Side-chain replacements in a minibinder against FilR2

The target was the putative regulatory protein FilR2 from Adhaeribacter.

Target sequence: MSQINCVLLIDDNETTSFINRLLIERLKISEHLLMAQDGRSALNLLQERLASGAVLPDLILLDIKMPGMDGFEFFSAFKEKPEYASCLTVMLTTSQNARDLEQAKALGIPYFLTKPLTPQKITDIIQLHFQSKQATGNSY

Starting binder sequence: DFFKLKSELSEELSIMLDLLFDYYQKIKSKIKKNNGELSEEIKKMIKELKKGAKVVLNRVIKKLKSQ

Folding the sequences together gives this model.
Amino acid sequence: MSQINCVLLIDDNETTSFINRLLIERLKISEHLLMAQDGRSALNLLQERLASGAVLPDLILLDIKMPGMDGFEFFSAFKEKPEYASCLTVMLTTSQNARDLEQAKALGIPYFLTKPLTPQKITDIIQLHFQSKQATGNSY
Amino acid sequence: DFFKLKSELSEELSIMLDLLFDYYQKIKSKIKKNNGELSEEIKKMIKELKKGAKVVLNRVIKKLKSQ
Repeated sequence: MSQINCVLLIDDNETTSFINRLLIERLKISEHLLMAQDGRSALNLLQERLASGAVLPDLILLDIKMPGMDGFEFFSAFKEKPEYASCLTVMLTTSQNARDLEQAKALGIPYFLTKPLTPQKITDIIQLHFQSKQATGNSY
Repeated sequence: DFFKLKSELSEELSIMLDLLFDYYQKIKSKIKKNNGELSEEIKKMIKELKKGAKVVLNRVIKKLKSQ
């Protein structure tokens, strides 16, 4: 996937993060893989990389339920920065909770995947996203 | 009988097992390169593997009980 260069995994569960890291590394879809264990540290990481001119994520895999700053609070702050506008954000959930889906829709989170992640789930969402950009006549 | 177990699991559980098996092979290779000794890096990798294996095992047991 030449269209993804940097993935950010945001998940407070150490074991889930480990398994997802192995999955992303096997897929070889990006040159860079960043990890954060909560929303606050994810925002700090993004701010540091922006300030230093480092590569920013093209894909964020965002867990909703995290202590402190949760996934919804993270996304609310994240989306206010125009520097992140091209980033594909995918919400990760363990269930089809209607309240969580409504809140995600209201915030404009465009994509959802159920855990556990699989290669097919990740590649399908990436292909769907970039196919939709091609269909709308992406001017650049 | 690893391959037999994989064939009886859902695709998602099978993928997780395959990822853990590859990680296990990586650990074996690092131990061999380190003359059979466990560095702190290798000990951390083993700890991660054990935790991952427990999660997968628990999911297999839960699936079996629901049948």

All structures and outcomes here were computed predictions, not laboratory measurements.

The first trial changed the binder's glutamate 12 to lysine and aspartate 18 to glutamate. On the target, Glu12 had touched Pro116 and Thr118 and formed a salt bridge with Lys121, while Asp18 had paired with Arg26. In terms of predicted binding, this was a step backward from the starting design. Glu18 kept its salt bridge, but Lys12 put a positive charge beside the target's Lys121, probably turning attraction into repulsion.

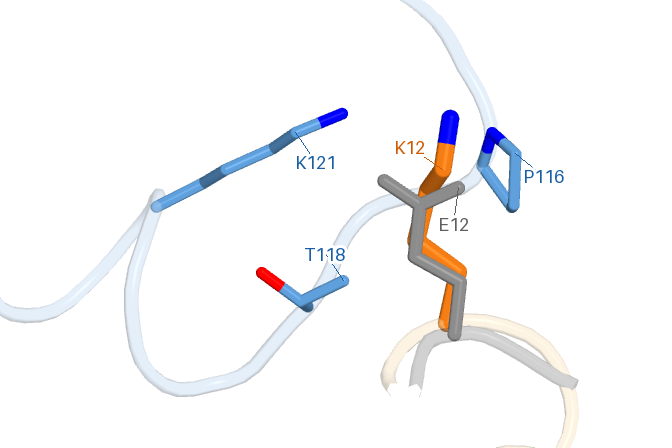
Glutamate 12 to lysine near the target's Pro116, Thr118 and Lys121, with the old side chain gray, the new one orange and target residues blue. In every panel, a dashed line is a polar contact in that particular model; the text counts only contacts that most of the models share.

The second trial combined glutamate 12 to lysine with leucine 20 to isoleucine, at a position resting against the target's Phe18. Bearing these replacements, the binder was predicted to bind less strongly. Lys12 again lay near the target's Lys121, Ile20 only grazed its Phe18, and contacts with its Thr118 and Ile19 were lost. Repulsion and looser packing may both have contributed.

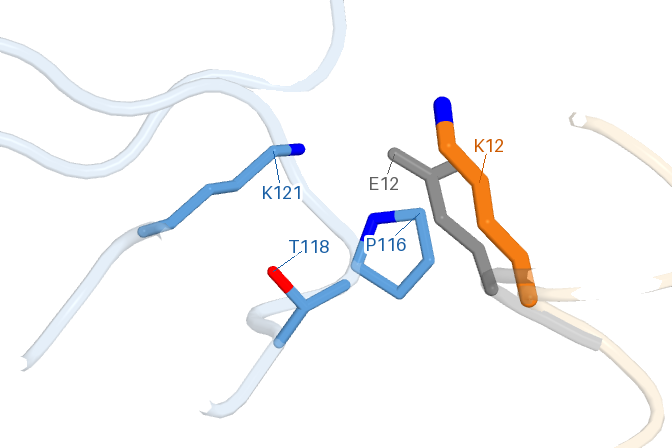
Glutamate 12 to lysine, with the target's Pro116, Thr118 and Lys121.

The third trial changed glutamate 12 to isoleucine, tyrosine 23 to asparagine, leucine 49 to glutamate and lysine 51 to histidine. Tyr23 had covered the target's Phe18 and Leu22, Leu49 had brushed its Phe18, and Lys51 had paired with its Glu14. The replacements greatly reduced predicted affinity. No reliable complex emerged, perhaps because two salt bridges and an aromatic contact were given up together.

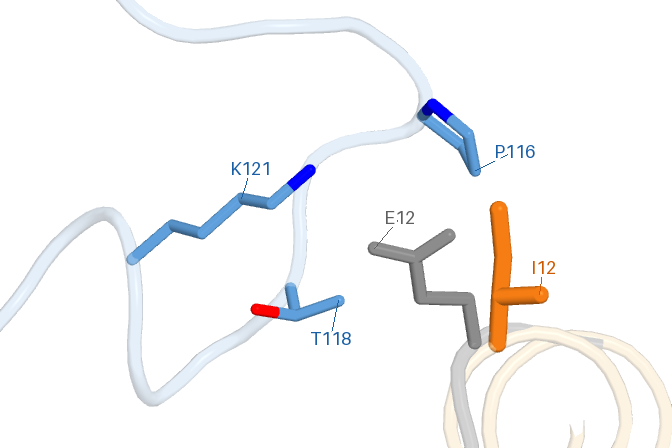
Glutamate 12 to isoleucine, overlaid on the earlier pose, with the target's Pro116, Thr118 and Lys121.

The fourth trial changed leucine 20 to alanine, glutamate 48 to aspartate, leucine 49 to alanine and valine 55 to histidine. The first three had bordered the target's Phe18, with Glu48 also pairing with its Arg21, and Val55 had touched its Thr15. Given these changes, much weaker binding was expected. The binder's placement became uncertain, possibly because three shorter side chains left the target's aromatic ring poorly covered.

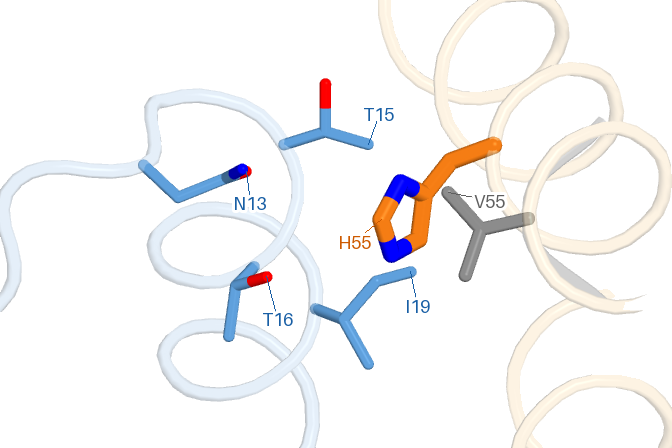
Valine 55 to histidine, with the target's Asn13, Thr15, Thr16 and Ile19.

The fifth trial changed tyrosine 23 to methionine and leucine 49 to valine, both beside the target's Phe18. With this pair, the binder appeared in the prediction to bind far less tightly. It had no dependable pose. Both new residues were hydrophobic, which suggested that shape mattered here as well as nonpolar character.

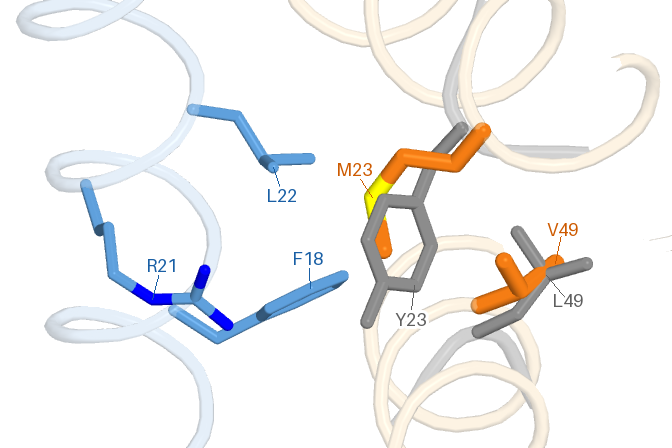
Tyrosine 23 to methionine and leucine 49 to valine, overlaid on the earlier pose, with the target's Phe18, Arg21 and Leu22.

The sixth trial changed aspartate 18 to glutamate and tyrosine 23 to phenylalanine, residues that had met the target's Arg26 and its Phe18 and Leu22, respectively. These replacements undermined the modelled interaction. All those contacts survived, however, and Glu18 added packing against the arginine, so the contacts did not explain the decline.

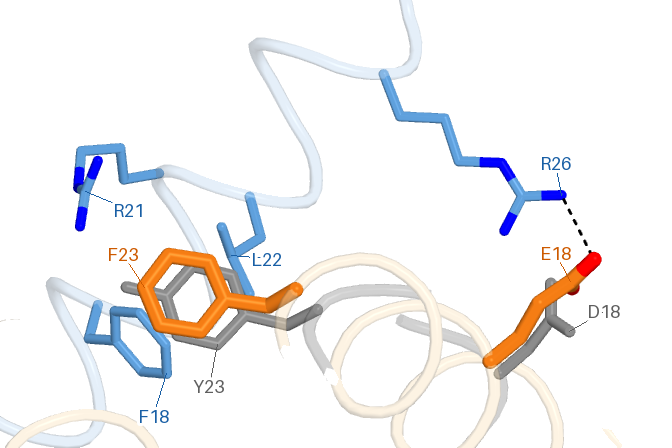
Tyrosine 23 to phenylalanine and aspartate 18 to glutamate, with the target's Phe18, Arg21, Leu22 and Arg26.

The seventh trial paired glutamate 12 to lysine with glycine 52 to histidine. Gly52, in the binder's third helix, had only skimmed the target's Thr15 and Ile19. For predicted binding, this was a large improvement, and the variant became the current lead, carrying both replacements forward. His52 lay against the target's Glu14, Thr15 and Phe18 and hydrogen-bonded to that threonine. The pose shifted: Lys12 touched the target's Pro116 with no close approach to its Lys121, Leu20 reached its Ile19, and Ile15 left its Pro119. Filling the space beside a glycine with a polar ring plausibly helped, although neither replacement was tested alone.

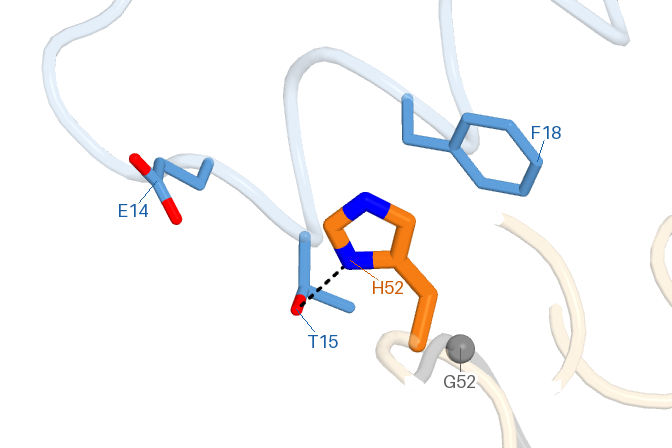
Glycine 52 to histidine, with the old binder overlaid on the new pose, beside the target's Glu14, Thr15 and Phe18.

The eighth trial changed leucine 19 to phenylalanine, leucine 20 to phenylalanine, tyrosine 23 to aspartate and glutamate 48 to glutamine. Together, the old residues had covered the target's Phe18, Ile19, Leu22, Leu23 and Arg26 and paired with its Arg21. The resulting binder was predicted to bind far less strongly than the current lead. No credible pose was found. Placing a carboxylate against a hydrophobic patch was one possible cause.

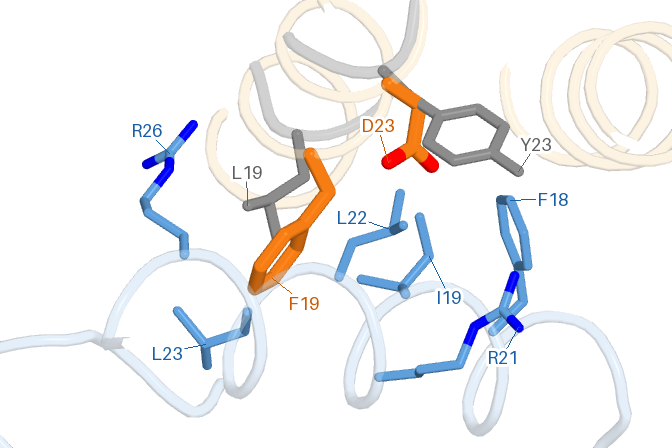
Leucine 19 to phenylalanine and tyrosine 23 to aspartate, overlaid on the earlier pose, with the target's Phe18, Ile19, Arg21, Leu22, Leu23 and Arg26.

The ninth trial changed glutamate 11 to serine, isoleucine 15 to valine, glutamate 48 to asparagine and lysine 51 to asparagine. The first two had touched the target's Pro116, and the others had paired with its Arg21 and Glu14. The replacements sharply lowered computed affinity. Of the four, only Asn48 kept a steady contact, with the target's Phe18, and both salt bridges vanished. A new backbone hydrogen bond between Asp18 and the target's Arg26 apparently could not compensate.

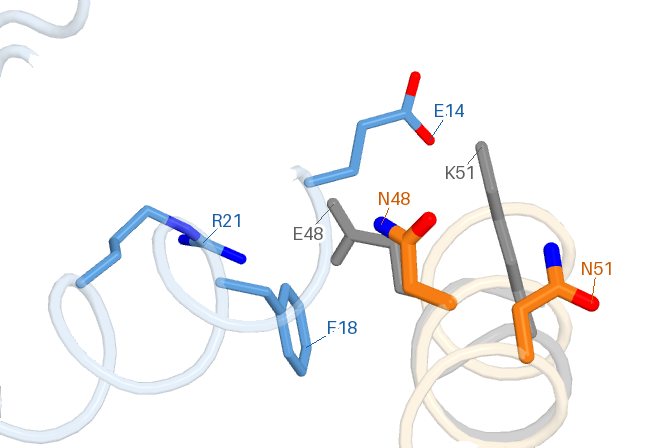
Glutamate 48 and lysine 51 each to asparagine, with the target's Glu14, Phe18 and Arg21.

The tenth trial changed glutamate 11 to glutamine, aspartate 22 to tyrosine, tyrosine 23 to phenylalanine and lysine 51 to alanine. Asp22 and Lys51 had paired with the target's Arg26 and Glu14, while Glu11 and Tyr23 had supplied packing. Binding was expected to be greatly diminished. The complex could not be placed reliably, perhaps because two charge pairs were removed.

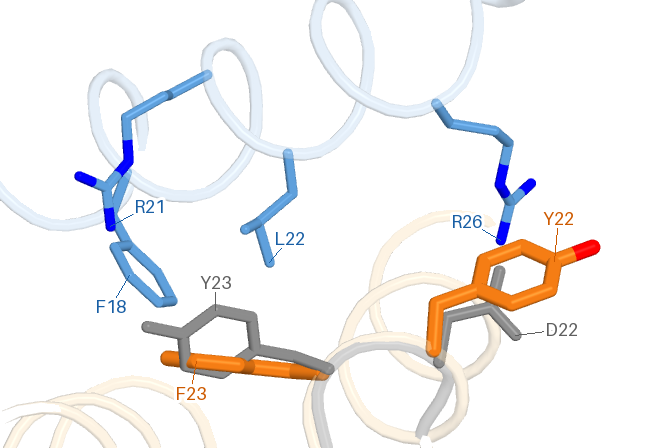
Tyrosine 23 to phenylalanine and aspartate 22 to tyrosine, overlaid on the earlier pose, with the target's Phe18, Arg21, Leu22 and Arg26.

The eleventh trial changed aspartate 18 to leucine, tyrosine 23 to histidine, histidine 52 to glutamine and arginine 59 to valine. The first three had supplied a salt bridge and two ring contacts, whereas Arg59 had only brushed the target's Asn13, Thr15 and Thr16. The modelled binder appeared to bind much less tightly. Its pose was unresolved, and no single replacement could be blamed.

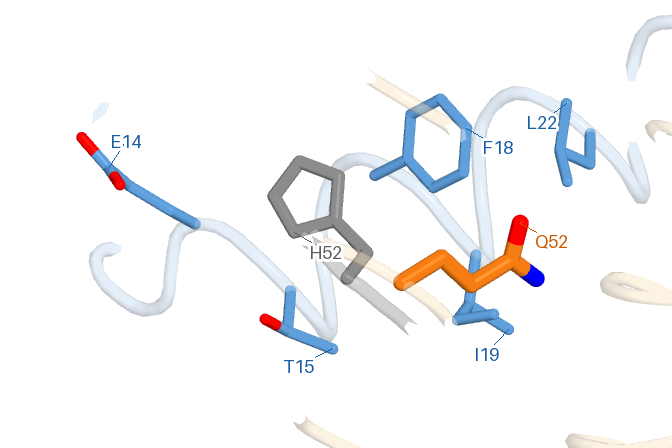
Histidine 52 to glutamine, overlaid on the earlier pose, with the target's Glu14, Thr15, Phe18, Ile19 and Leu22.

The twelfth trial changed aspartate 22 to tryptophan and valine 55 to threonine, which had met the target's Arg26 and Thr15, respectively. These changes severely undermined the predicted interaction. No trustworthy pose remained. Tryptophan could not supply the lost negative charge, and threonine made a nonpolar contact more polar; either may have mattered.

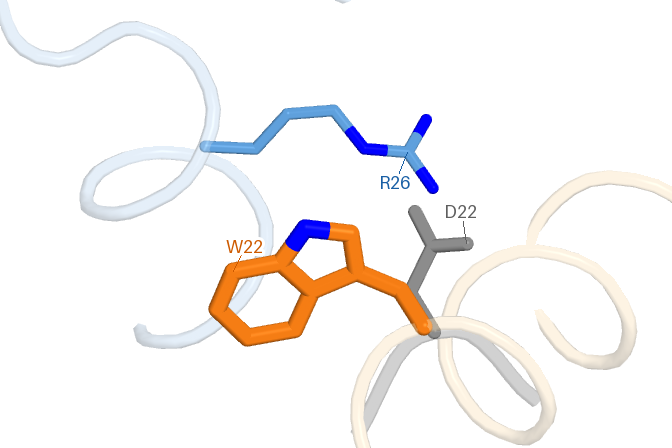
Aspartate 22 to tryptophan, overlaid on the earlier pose, with the target's Arg26.

The thirteenth trial changed glutamate 11 to valine, glutamate 48 to aspartate, lysine 51 to methionine and histidine 52 to arginine. Glu11 had touched the target's Pro116, and the others had engaged its helix from Glu14 to Arg21. In terms of predicted binding, this was a long step backward. The binder found no clear placement, possibly because three close-set contacts were disturbed at once.

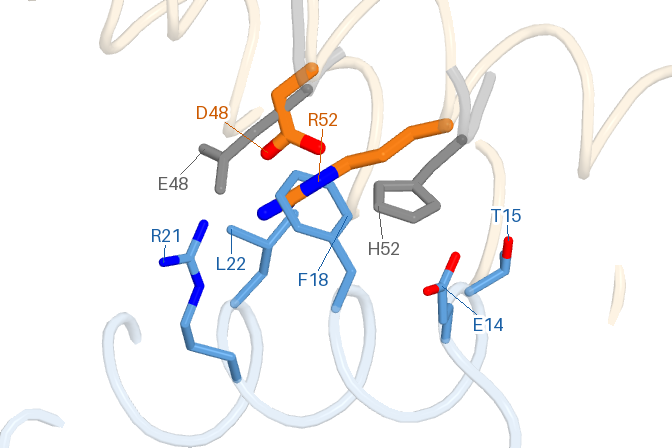
Histidine 52 to arginine and glutamate 48 to aspartate, overlaid on the earlier pose, with the target's Glu14, Thr15, Phe18, Arg21 and Leu22.

The fourteenth trial changed leucine 20 to phenylalanine and arginine 59 to tyrosine. Leu20 had rested on the target's Phe18 and Ile19, and Arg59 had lain at the interface's edge. Bearing both rings, the binder was predicted to bind far less strongly. Its position was uncertain, and crowding at residue 20 was one possible explanation.

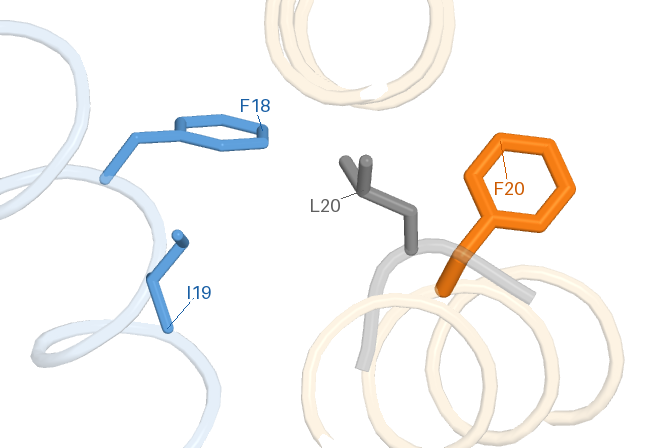
Leucine 20 to phenylalanine, with the target's Phe18 and Ile19.

The fifteenth trial changed serine 10 to proline, methionine 16 to serine, aspartate 18 to glutamate and leucine 19 to phenylalanine. Ser10, in a loop, had made no steady contact. On the target, Met16 had touched Ile19, Asp18 had paired with Arg26, and Leu19 had met Leu22, Leu23 and Arg26. The replacements enhanced predicted affinity, and all four passed into the current lead. The old contacts at these positions persisted, and Phe19 also reached the target's Ile19, although Leu20 lost its hold on the target's Phe18. Broader packing or a stiffer loop might have helped, but the contributions could not be separated.

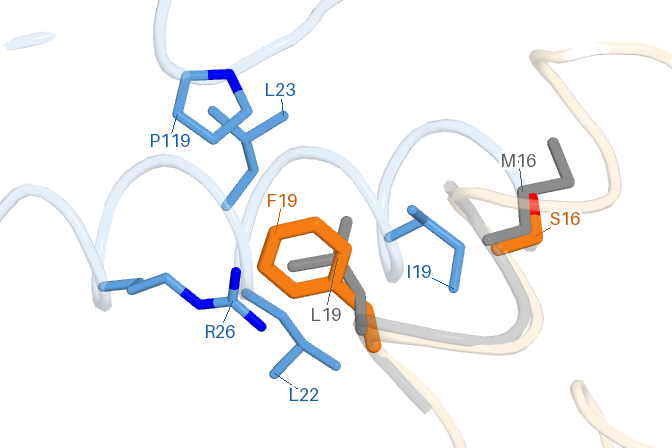
Leucine 19 to phenylalanine and methionine 16 to serine, with the target's Ile19, Leu22, Leu23, Arg26 and Pro119.

The sixteenth trial changed phenylalanine 19 to leucine and leucine 57 to methionine. Phe19 had spanned the target's Ile19, Leu22, Leu23 and Arg26, while Leu57 had no lasting contact. Binding was expected to be essentially unaltered, and the current lead stayed. Leu19 no longer reached the target's Ile19 and Ile15 left its Pro116, but Leu20 regained its Phe18. The gain and losses may have balanced.

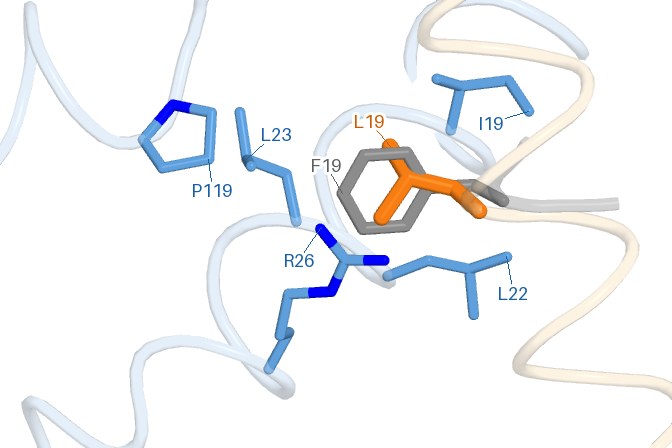
Phenylalanine 19 to leucine, with the target's Ile19, Leu22, Leu23, Arg26 and Pro119.

The seventeenth trial changed tyrosine 23 to phenylalanine and glutamate 48 to lysine. Both had touched the target's Phe18, and Glu48 had paired with its Arg21. With these replacements, the modelled binder appeared to bind far less tightly. No convincing complex formed. Lysine would probably repel the arginine, though the missing tyrosine hydroxyl may also have counted.

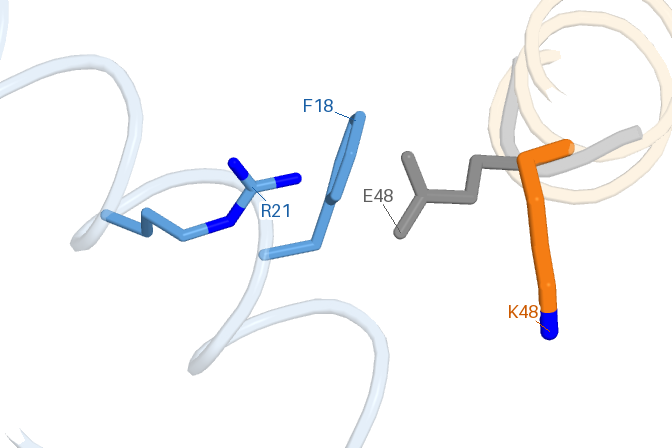
Glutamate 48 to lysine, overlaid on the earlier pose, with the target's Phe18 and Arg21.

The eighteenth trial changed phenylalanine 19 to aspartate, glutamate 48 to leucine, histidine 52 to methionine and valine 55 to tyrosine. The old residues had lined the target's helix from Glu14 to Arg26. The predicted interaction was badly weakened. The pose was indeterminate, plausibly because a charge entered the hydrophobic patch while a salt bridge and a hydrogen bond were removed.

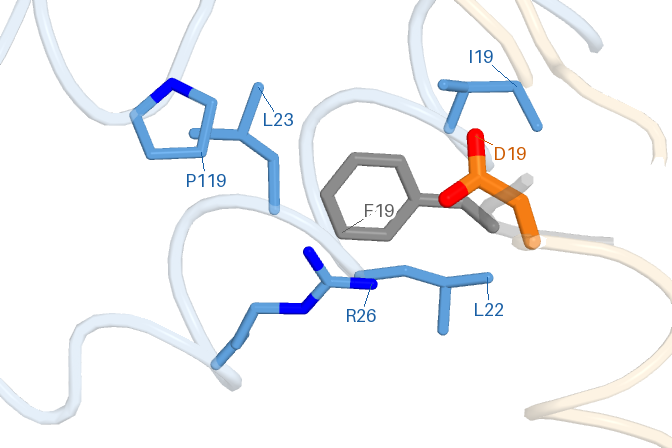
Phenylalanine 19 to aspartate, overlaid on the earlier pose, with the target's Ile19, Leu22, Leu23, Arg26 and Pro119.

The nineteenth trial changed glutamate 8 to methionine and phenylalanine 19 to leucine. Glu8, in the first helix, had no steady contact, whereas Phe19 had covered the patch around the target's Leu22. For predicted binding, this was neither a clear gain nor a loss. Met8 made no stable contact, and the packing shifted as in the sixteenth trial. The ring at position 19 therefore seemed unnecessary for the earlier improvement.

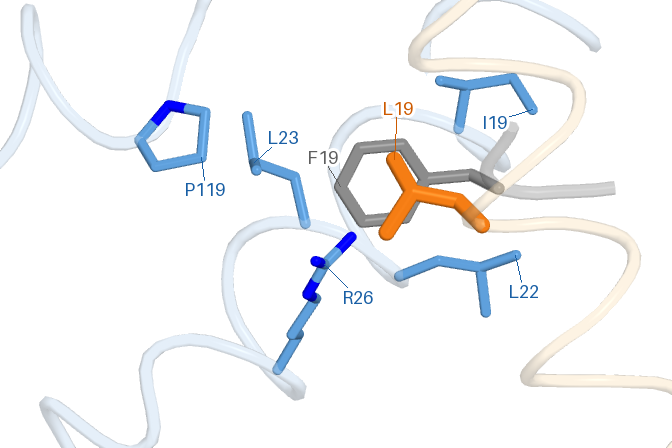
Phenylalanine 19 to leucine, with the target's Ile19, Leu22, Leu23, Arg26 and Pro119.

The best design came from the fifteenth trial and carried Pro10, Lys12, Ser16, Glu18, Phe19 and His52. Its interface was modelled with confidence, and its predicted binding far surpassed that of the starting design.

Final binder sequence: DFFKLKSELPEKLSISLEFLFDYYQKIKSKIKKNNGELSEEIKKMIKELKKHAKVVLNRVIKKLKSQ

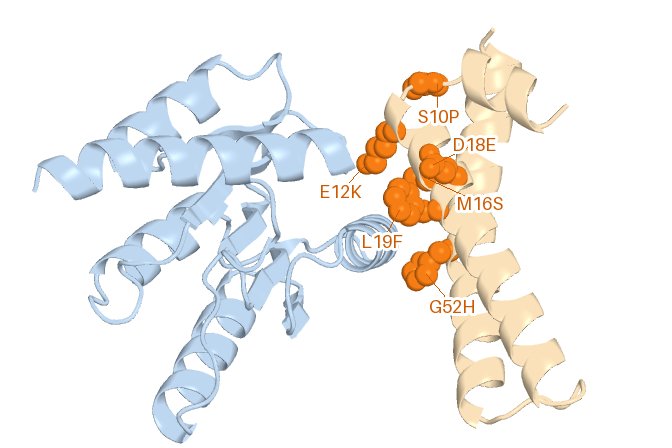
The final complex, with the target pale blue, the binder pale orange and side chains differing from the start as orange spheres.

The predictions favored a binder that covered the target's hydrophobic Phe18, Ile19, Leu22 and Leu23, using leucine or phenylalanine at binder position 19, leucine at 20 and tyrosine at 23. They also favored histidine at 52 and valine at 55 against the target's Thr15, with positions 11, 12 and 15 resting on its Pro116. The preferred charges complemented the target: acids at 18 and 22 for Arg26, glutamate at 48 for Arg21, and lysine at 51 for Glu14. Although every trial combined replacements, the predictions argued against removing these charge pairs, placing an acid on the hydrophobic patch, replacing the binder's Leu20, Tyr23 or His52, or holding a positive charge close to the target's Lys121.